Substitutions in a nanobody against a Legionella LuxR family regulator

The target is a LuxR family transcriptional regulator from Legionella, possibly a single domain of it: MKTEELLLLNHLEHLFELASVNVYSKDIKGCFMSSNQTMLEVNNIPSEQDILGATDYDLAWKEQAPALIKNDQEVIQTNKAKTYIEPVWLNGEQLHCYISHKRPLRTSLGKVIGVFGLSFLLEDENSFINTVNEITALSNSNLSKQIQDVGEQPFLRGRHLTKRQMDCLYYLVKGMTIKQIANTLNLSPKTVEHYLDAVKVKLKCRNRTELITTALQMPAIREQL

The starting nanobody, numbered sequentially along its chain, is: QVQLQESGGGLVQPGGSLRLSCAASGLTRGNYVMGWFRQAPGKEREFVAMIIWTSGTTDYADSVKGRFTISRDNGKNTVYLQMDSLKPEDTAVYYCAAIRGFTGDVDYPESYASWGQGTQVTVSS

Predicted structure:
């Protein structure tokens, strides 16, 4: 391998780490084949050795593993790259939305052996785009515009909800009263009202009808229904 | 470290069959790509077949597709290469290789971290 090729490869890996982009690959059964340092840190995994052979069920976002794996399988089965919005819970307290670009992982001989993925937090999209634009070959991609357009969708407004706020919203969408939600979550009705008032502010909703309508567009709510 | 031991080579007539084995020791938790390469006299080492340990996914060089089959035995940590319909041009030293994880092209010898000593396969009338 030529020295200039090694330098370019090392530079690209470094830039993805600076931009907080998860870079990974999985085989067709969803077992990790590679992972960068960012991915390890987000999941509190001590080393790459500990993630190889693991699945999304072994990661911090394990509750969302079925949805993540479904997306992986779609890419493998269609043999076409696709970009996804993948909401996950990190550290148990906040919903985070990843923009995930997934593509079939192929050998140089063309055999599909798994999925390759890049993912980053939606709130970090401008930093990622700027970093990629500094790398000569990736500027002005449709991905940059697609990320910007998706970030303005109402269903992504919930990416900063706490788990308690999301739980209250979830049960409200299922038709539970404030009192029923309070009993289910072992909270007072006043506390539930406080959480739902905070959710309305975060989702920029004026009333309960708008709140429910917006929540039904959120994958984290819809996939659980 | 992973250590690899090939066996099963020998002399065979054209149209015959051989089965190579590669016993792996020192495997740790993880996902491995196991491969077979071969080197004929005066030629570069070339890709023959690969298998991803956990998924069982395989791929082959065009020159051996339909004639060779790679497989694994999880209980014995062993990879096999069944070689059928052998031709004189299959004559080579066959090497087993392994890499933990997957970072590049599986048909490049440089992608693999561990290698066996090789076993001779000779196909002649």
């Amino acid at each position: 391998m030529k020295t200039e090729e090694l330098l370019l490869l090392n530079h690209l890996e470094h830039l993805f780490e600076l931009a907080s982009v998860n870079v990974y690959s999985k085989d067709i059964k969803g077992c990790f084949m590679s992972s960068n340092q960012t991915m390890l840190e987000v999941n509190n995994i001590p080393s790459e050795q500990d993630i190889l052979g693991a699945t999304d069920y072994d990661l911090a976002w394990k509750e969302q593993a079925p949805a993540l794996i479904k997306n992986d399988q779609e890419v493998i089965q269609t043999n076409k790259a696709k970009t996804y919005i993948e909401p996950v819970w990190l550290n148990g307290e906040q919903l985070h939305c990843y923009i995930s670009h997934k593509r079939p992982l192929r050998t140089s001989l063309g055999k599909v052996i798994g999925v390759f993925g890049l993912s980053f937090l939606l709130e970090d999209e401008n930093s990622f785009i700027n970093t990629v634009n500094e790398i000569t070959a990736l500027s002005n991609s449709n991905l940059s515009k697609q990320i910007q357009d998706v970030g303005e969708q109402p269903f992504l407004r919930g990416r900063h909800l706490t788990k308690r706020q999301m739980d209250c919203l979830y049960y409200l969408v299922k038709g539970m009263t404030i009192k029923q939600i309070a009993n289910t979550l072992n909270l007072s009705p006043k506390t539930v009202e406080h959480y739902l008032d905070a959710v309305k502010v975060k989702l920029k909703c004026r009333n309960r009808t708008e709140l429910i309508t917006t929540a039904l567009q959120m994958p984290a709510i819809r996939e659980q229904l | 470290q992973v250590q690899l031991q090939e066996s099963g080579g020998g002399l065979v007539q054209p149209g015959g069959s051989l089965r190579l084995s590669c016993a792996a020791s020192g495997l740790t938790r993880g996902n491995y790509v196991m491969g077979w390469f071969r080197q004929a006299p005066g030629k570069e080492r070339e890709f023959v077949a690969m298998i991803i340990w956990t998924s069982g996914t395989t791929d082959y060089a065009d020159s051996v597709k339909g004639r060779f089959t790679i497989s694994r035995d999880n209980g014995k940590n062993t990879v096999y290469l069944q070689m059928d319909s052998l031709k004189p041009e299959d004559t080579a030293v066959y090497y087993c290789a392994a890499i933990r994880g997957f970072t590049g092209d599986v048909d490049y010898p440089e992608s693999y971290a561990s290698w066996g000593q090789g076993t001779q396969v000779t196909v002649s009338s």

Every structure and every effect on binding here is a computational prediction, not a measurement.

We begin with D59Y and Y108I. In CDR2, the binder's D59 hydrogen-bonds to target T107 and lies against L109 and K111, while its Y108, in CDR3, has no lasting contact. This variant is predicted to be a weaker binder than the starting design, which remains the running best. Y59 keeps the same neighbours but lacks the hydrogen bond, and binder F47 and T57 lose their contacts with target L109 and I113. These losses may explain the decline.

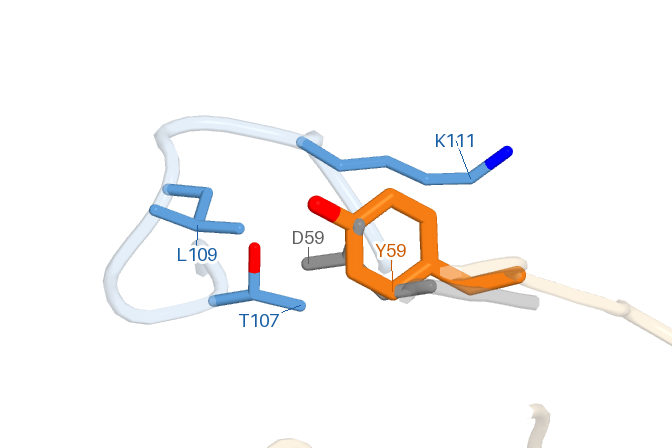
D59Y beside target T107, L109 and K111, with the old side chain gray, the new one orange and target residues blue. Throughout, dashed lines are the polar contacts of just the one model drawn; the description keeps to bonds found in a majority of the models.

Step 2 combines S55Y and D107H. Binder S55 rests against target D27 and K29, and binder D107 hydrogen-bonds to target S108. Carrying these substitutions, the modelled complex appears far less stable than the running best. It has no reliable placement, so there are no new contacts to read, though both rings may be too bulky.

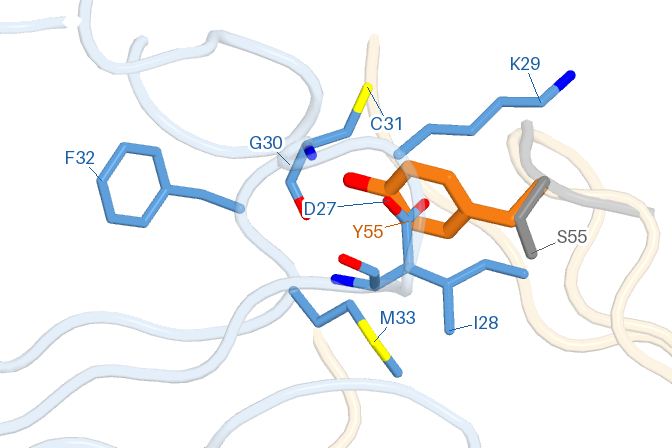
S55Y with target D27, K29, C31 and M33.

Step 3 tries D59Y and Y108I again, adding T54I. Binder T54 hydrogen-bonds to target D27 and touches C31. The trio improves predicted binding and becomes the running best. The binder shifts: I54 settles against target L52 and G53, and I108 reaches S108. Binder N31 gives up its hydrogen bond to target D27, while S55 gains hydrogen bonds to D27 and, through backbone, K29. Only T54I separates this variant from step 1, so it makes the difference in this background, probably by pairing a nonpolar side chain with leucine.

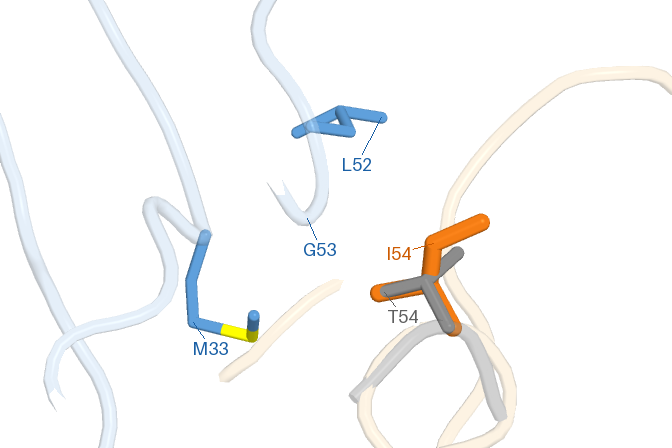
T54I with target M33, L52 and G53.

Step 4 introduces S55L, D107Y and I108W. Besides its hydrogen bonds, binder S55 touches target C31. Binder D107 hydrogen-bonds to the side chain and backbone of target S108, which I108 also touches. After these substitutions, the binder is expected to bind much more loosely, and they are dropped. Its position is uncertain; added bulk and lost polar partners are both plausible causes.

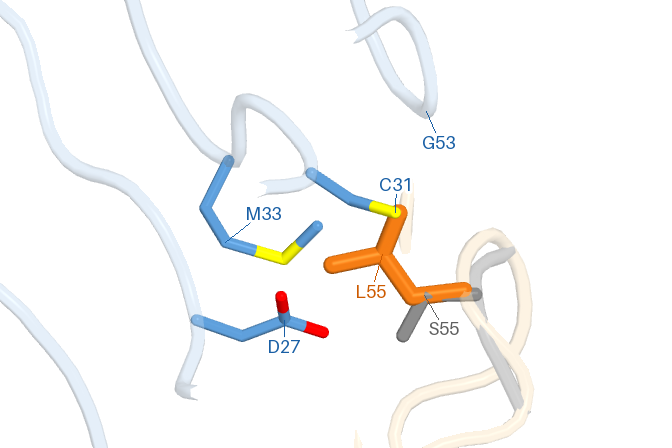
S55L with target D27, C31, M33 and G53.

Step 5 makes G104E and D105T in CDR3. Binder G104 forms a backbone-to-backbone hydrogen bond with target T107, and D105 only grazes R106 and S108. The pair appears beneficial to predicted binding and is carried forward. E104 forms a salt bridge with target R103, lies along L105 and R106, and hydrogen-bonds to the R106 backbone. T105 has no lasting contact, but binder D107 gains hydrogen bonds to target T107 and the L109 backbone. A better seated loop may account for the gain.

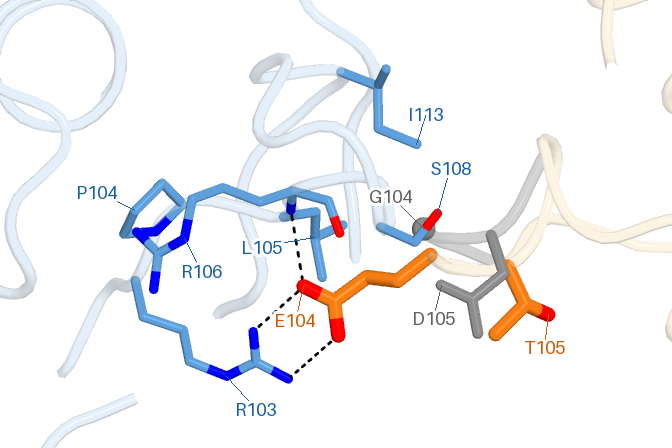
G104E and D105T with target R103, L105, R106 and S108.

Step 6 pairs N31H with E104P. Binder N31, in CDR1, just brushes target M33 and L52, while E104 holds the salt bridge to R103. This variant is predicted to bind about as well as the running best, which stays. H31 sits more fully against M33 and L52, and P104 meets target L105 and I113. Nonpolar contact may compensate for the lost polar bonds, or those bonds may contribute little.

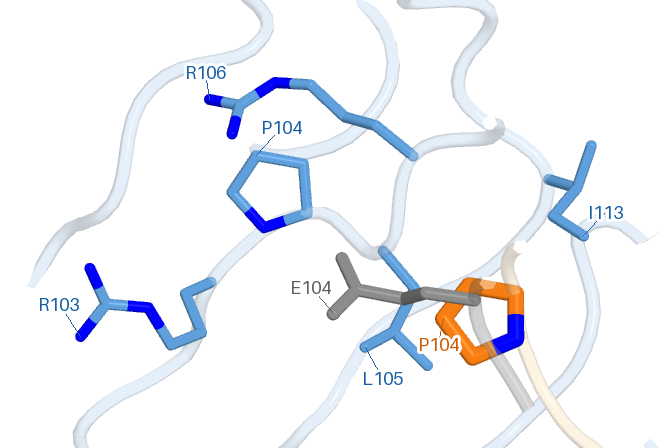
E104P with target R103, L105, R106 and I113.

Step 7 tests I54V and S55D. Binder I54 leans on target L52 and G53, and S55 bonds to D27 and K29. With these substitutions, the computed complex appears far less stable, so neither is kept. No dependable arrangement emerges, but aspartate could repel target D27, and valine offers L52 less surface.

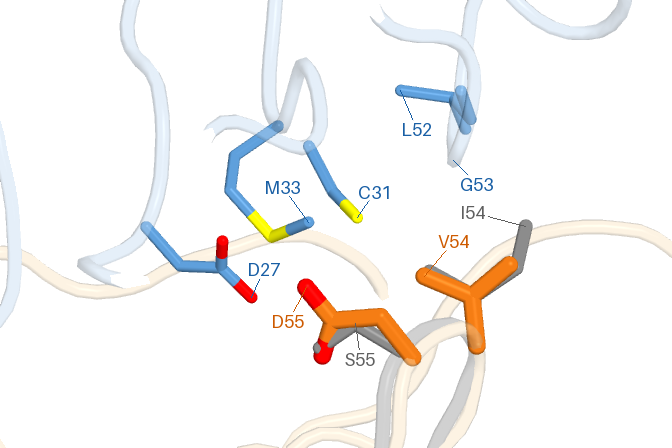
S55D and I54V with target D27, C31, L52 and G53.

Step 8 brings S55R and Y59W. Binder S55 sits by target D27, K29 and C31, while Y59 now hydrogen-bonds to T107 and touches K111 and I113. The pair severely impairs predicted binding and is discarded. The binder cannot be placed with confidence. Arginine could complement the charge of D27, but either new side chain may be too large.

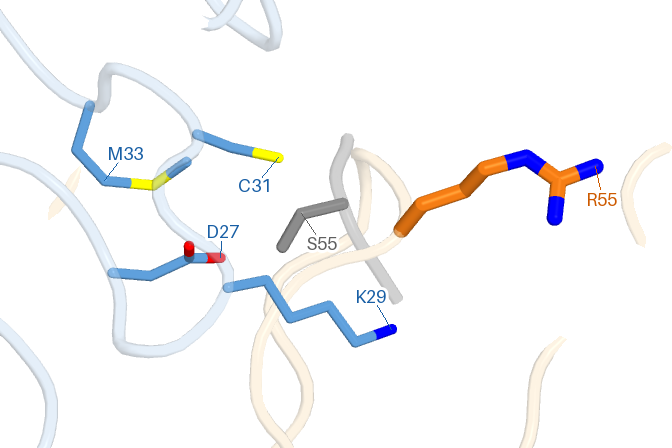
S55R with target D27, K29, C31 and M33.

Step 9 combines S55A and F102L. Alanine removes the hydroxyl that binder S55 offers target D27, and binder F102 covers target D27, M33, L105 and I113. After these substitutions, the binder is expected to bind much more loosely, and the running best stands. The docking is unresolved. Both side chains shrink, so lost hydrogen bonding or hydrophobic coverage is more plausible than crowding.

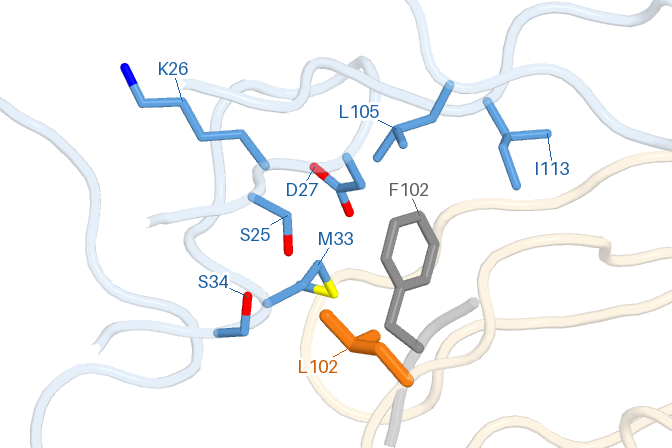
F102L with target D27, M33, L105 and I113.

Step 10 makes G30P and T103L. Binder G30 hydrogen-bonds through its backbone to target Q49, and T103 skims I113. The pair appears highly detrimental to predicted binding and is left behind. No trustworthy structure shows why, though proline restricts the backbone and lacks an amide hydrogen, which could disturb CDR1.

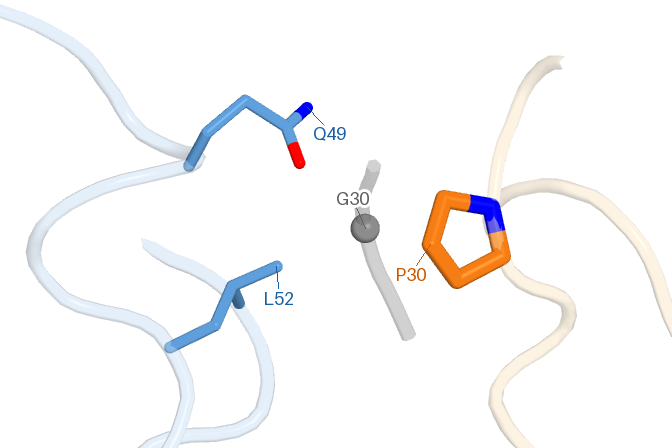
G30P with target Q49 and L52.

Step 11 tries I52M and D107I. Binder I52 lies against target D27 and M33, while binder D107 hydrogen-bonds along the target loop from T107 to L109. This variant is predicted to be a far weaker binder than the running best, which is retained. Its contacts are uncertain, but an isoleucine side chain cannot accept the hydrogen bonds that aspartate does.

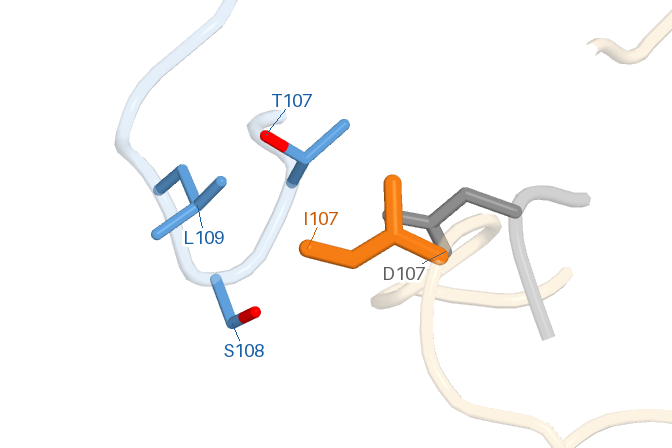
D107I with target T107, S108 and L109.

Step 12 pairs G56D with E104S. Binder G56 makes only glancing contact with target K29, and E104 engages R103, L105 and R106. Carrying these substitutions, the modelled complex appears more stable, and it becomes the running best. D56 still only grazes K29. S104 loses the salt bridge but keeps the contacts with L105 and R106, including the hydrogen bond. The contacts do not explain the gain, though they suggest the salt bridge is dispensable.

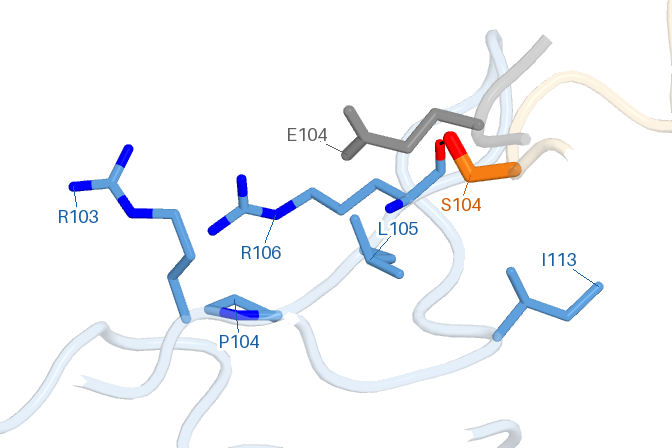
E104S with target R103, L105, R106 and I113.

Step 13 introduces N31Y and Y59F. Binder N31 lightly touches target M33 and L52, and Y59 rests on T107, K111 and I113. The pair sharply impairs predicted binding and is not kept. The binder's placement is unclear. Y59 has no hydrogen bond to lose in the running best, so crowding by Y31 is one possibility, but the substitutions cannot be separated.

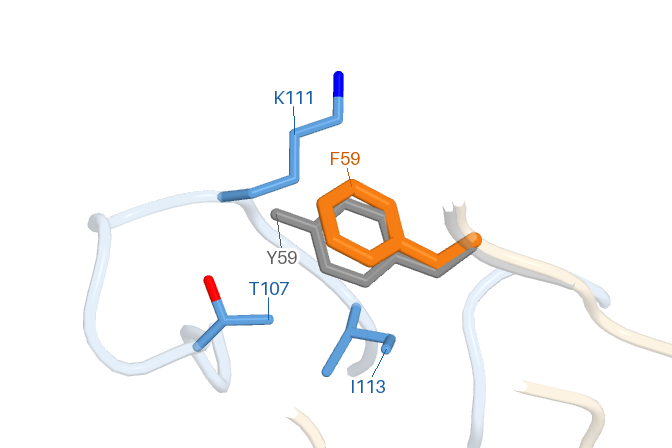
Y59F with target T107, K111 and I113.

Step 14 tests S104R and D107N. Binder S104 hydrogen-bonds to the backbone of target R106, and binder D107 to S108 and the L109 backbone. After these substitutions, the binder is expected to bind much more loosely, so both are dropped. No firm arrangement is found. Arginine could be repelled by target R103 and R106, and asparagine is a poorer acceptor than aspartate.

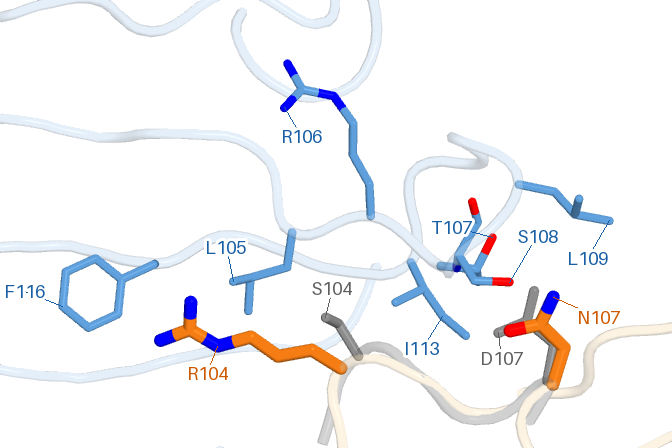
S104R and D107N with target L105, R106, T107, S108 and L109.

Step 15 makes R29N and S55T. Binder R29 touches target Q49 and forms a salt bridge with D50, while S55 contacts D27, K29 and C31. The pair appears detrimental to predicted binding and is set aside. T55 preserves serine's contacts, but N29 loses the salt bridge, and binder I54 and T57 slip away from target G53 and I28. Either the missing charge or threonine's extra methyl could be responsible.

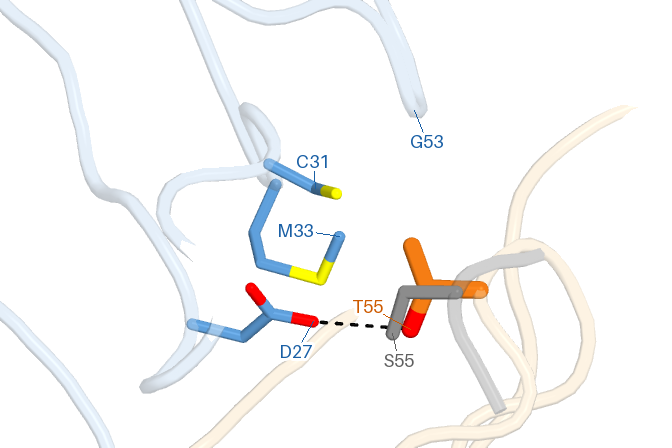
S55T with target D27, C31, M33 and G53.

The best design overall comes from step 12 and carries T54I, G56D, D59Y, G104S, D105T and Y108I. Its interface is confidently modelled, and it is predicted to bind far better than the start: QVQLQESGGGLVQPGGSLRLSCAASGLTRGNYVMGWFRQAPGKEREFVAMIIWISDTTYYADSVKGRFTISRDNGKNTVYLQMDSLKPEDTAVYYCAAIRGFTSTVDIPESYASWGQGTQVTVSS

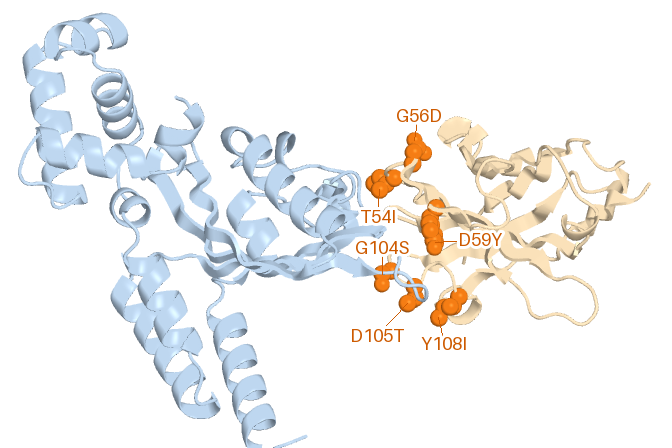
The final complex, with the target pale blue, the binder pale orange and side chains differing from the start as orange spheres.

Against this target, the predictions favor polar anchors around nonpolar contacts. In the binder, they favor serine at 55 for target D27 and K29, aspartate at 107 for the S108 and L109 loop, and arginine at 29 for D50. The nonpolar contacts come from binder I54 against target L52, I52 and F102 against M33, and Y59 against I113. Binder position 104 accommodates serine, glutamate or proline beside target L105 and needs no salt bridge.

The predictions argue against replacing binder S55 or D107, especially with bulky or nonpolar residues, and against proline at 30 or arginine at 104. These warnings are inferences, since each such substitution comes with others. Context matters too: D59Y and Y108I lower predicted binding as a pair, yet belong to an improved design once T54I joins them.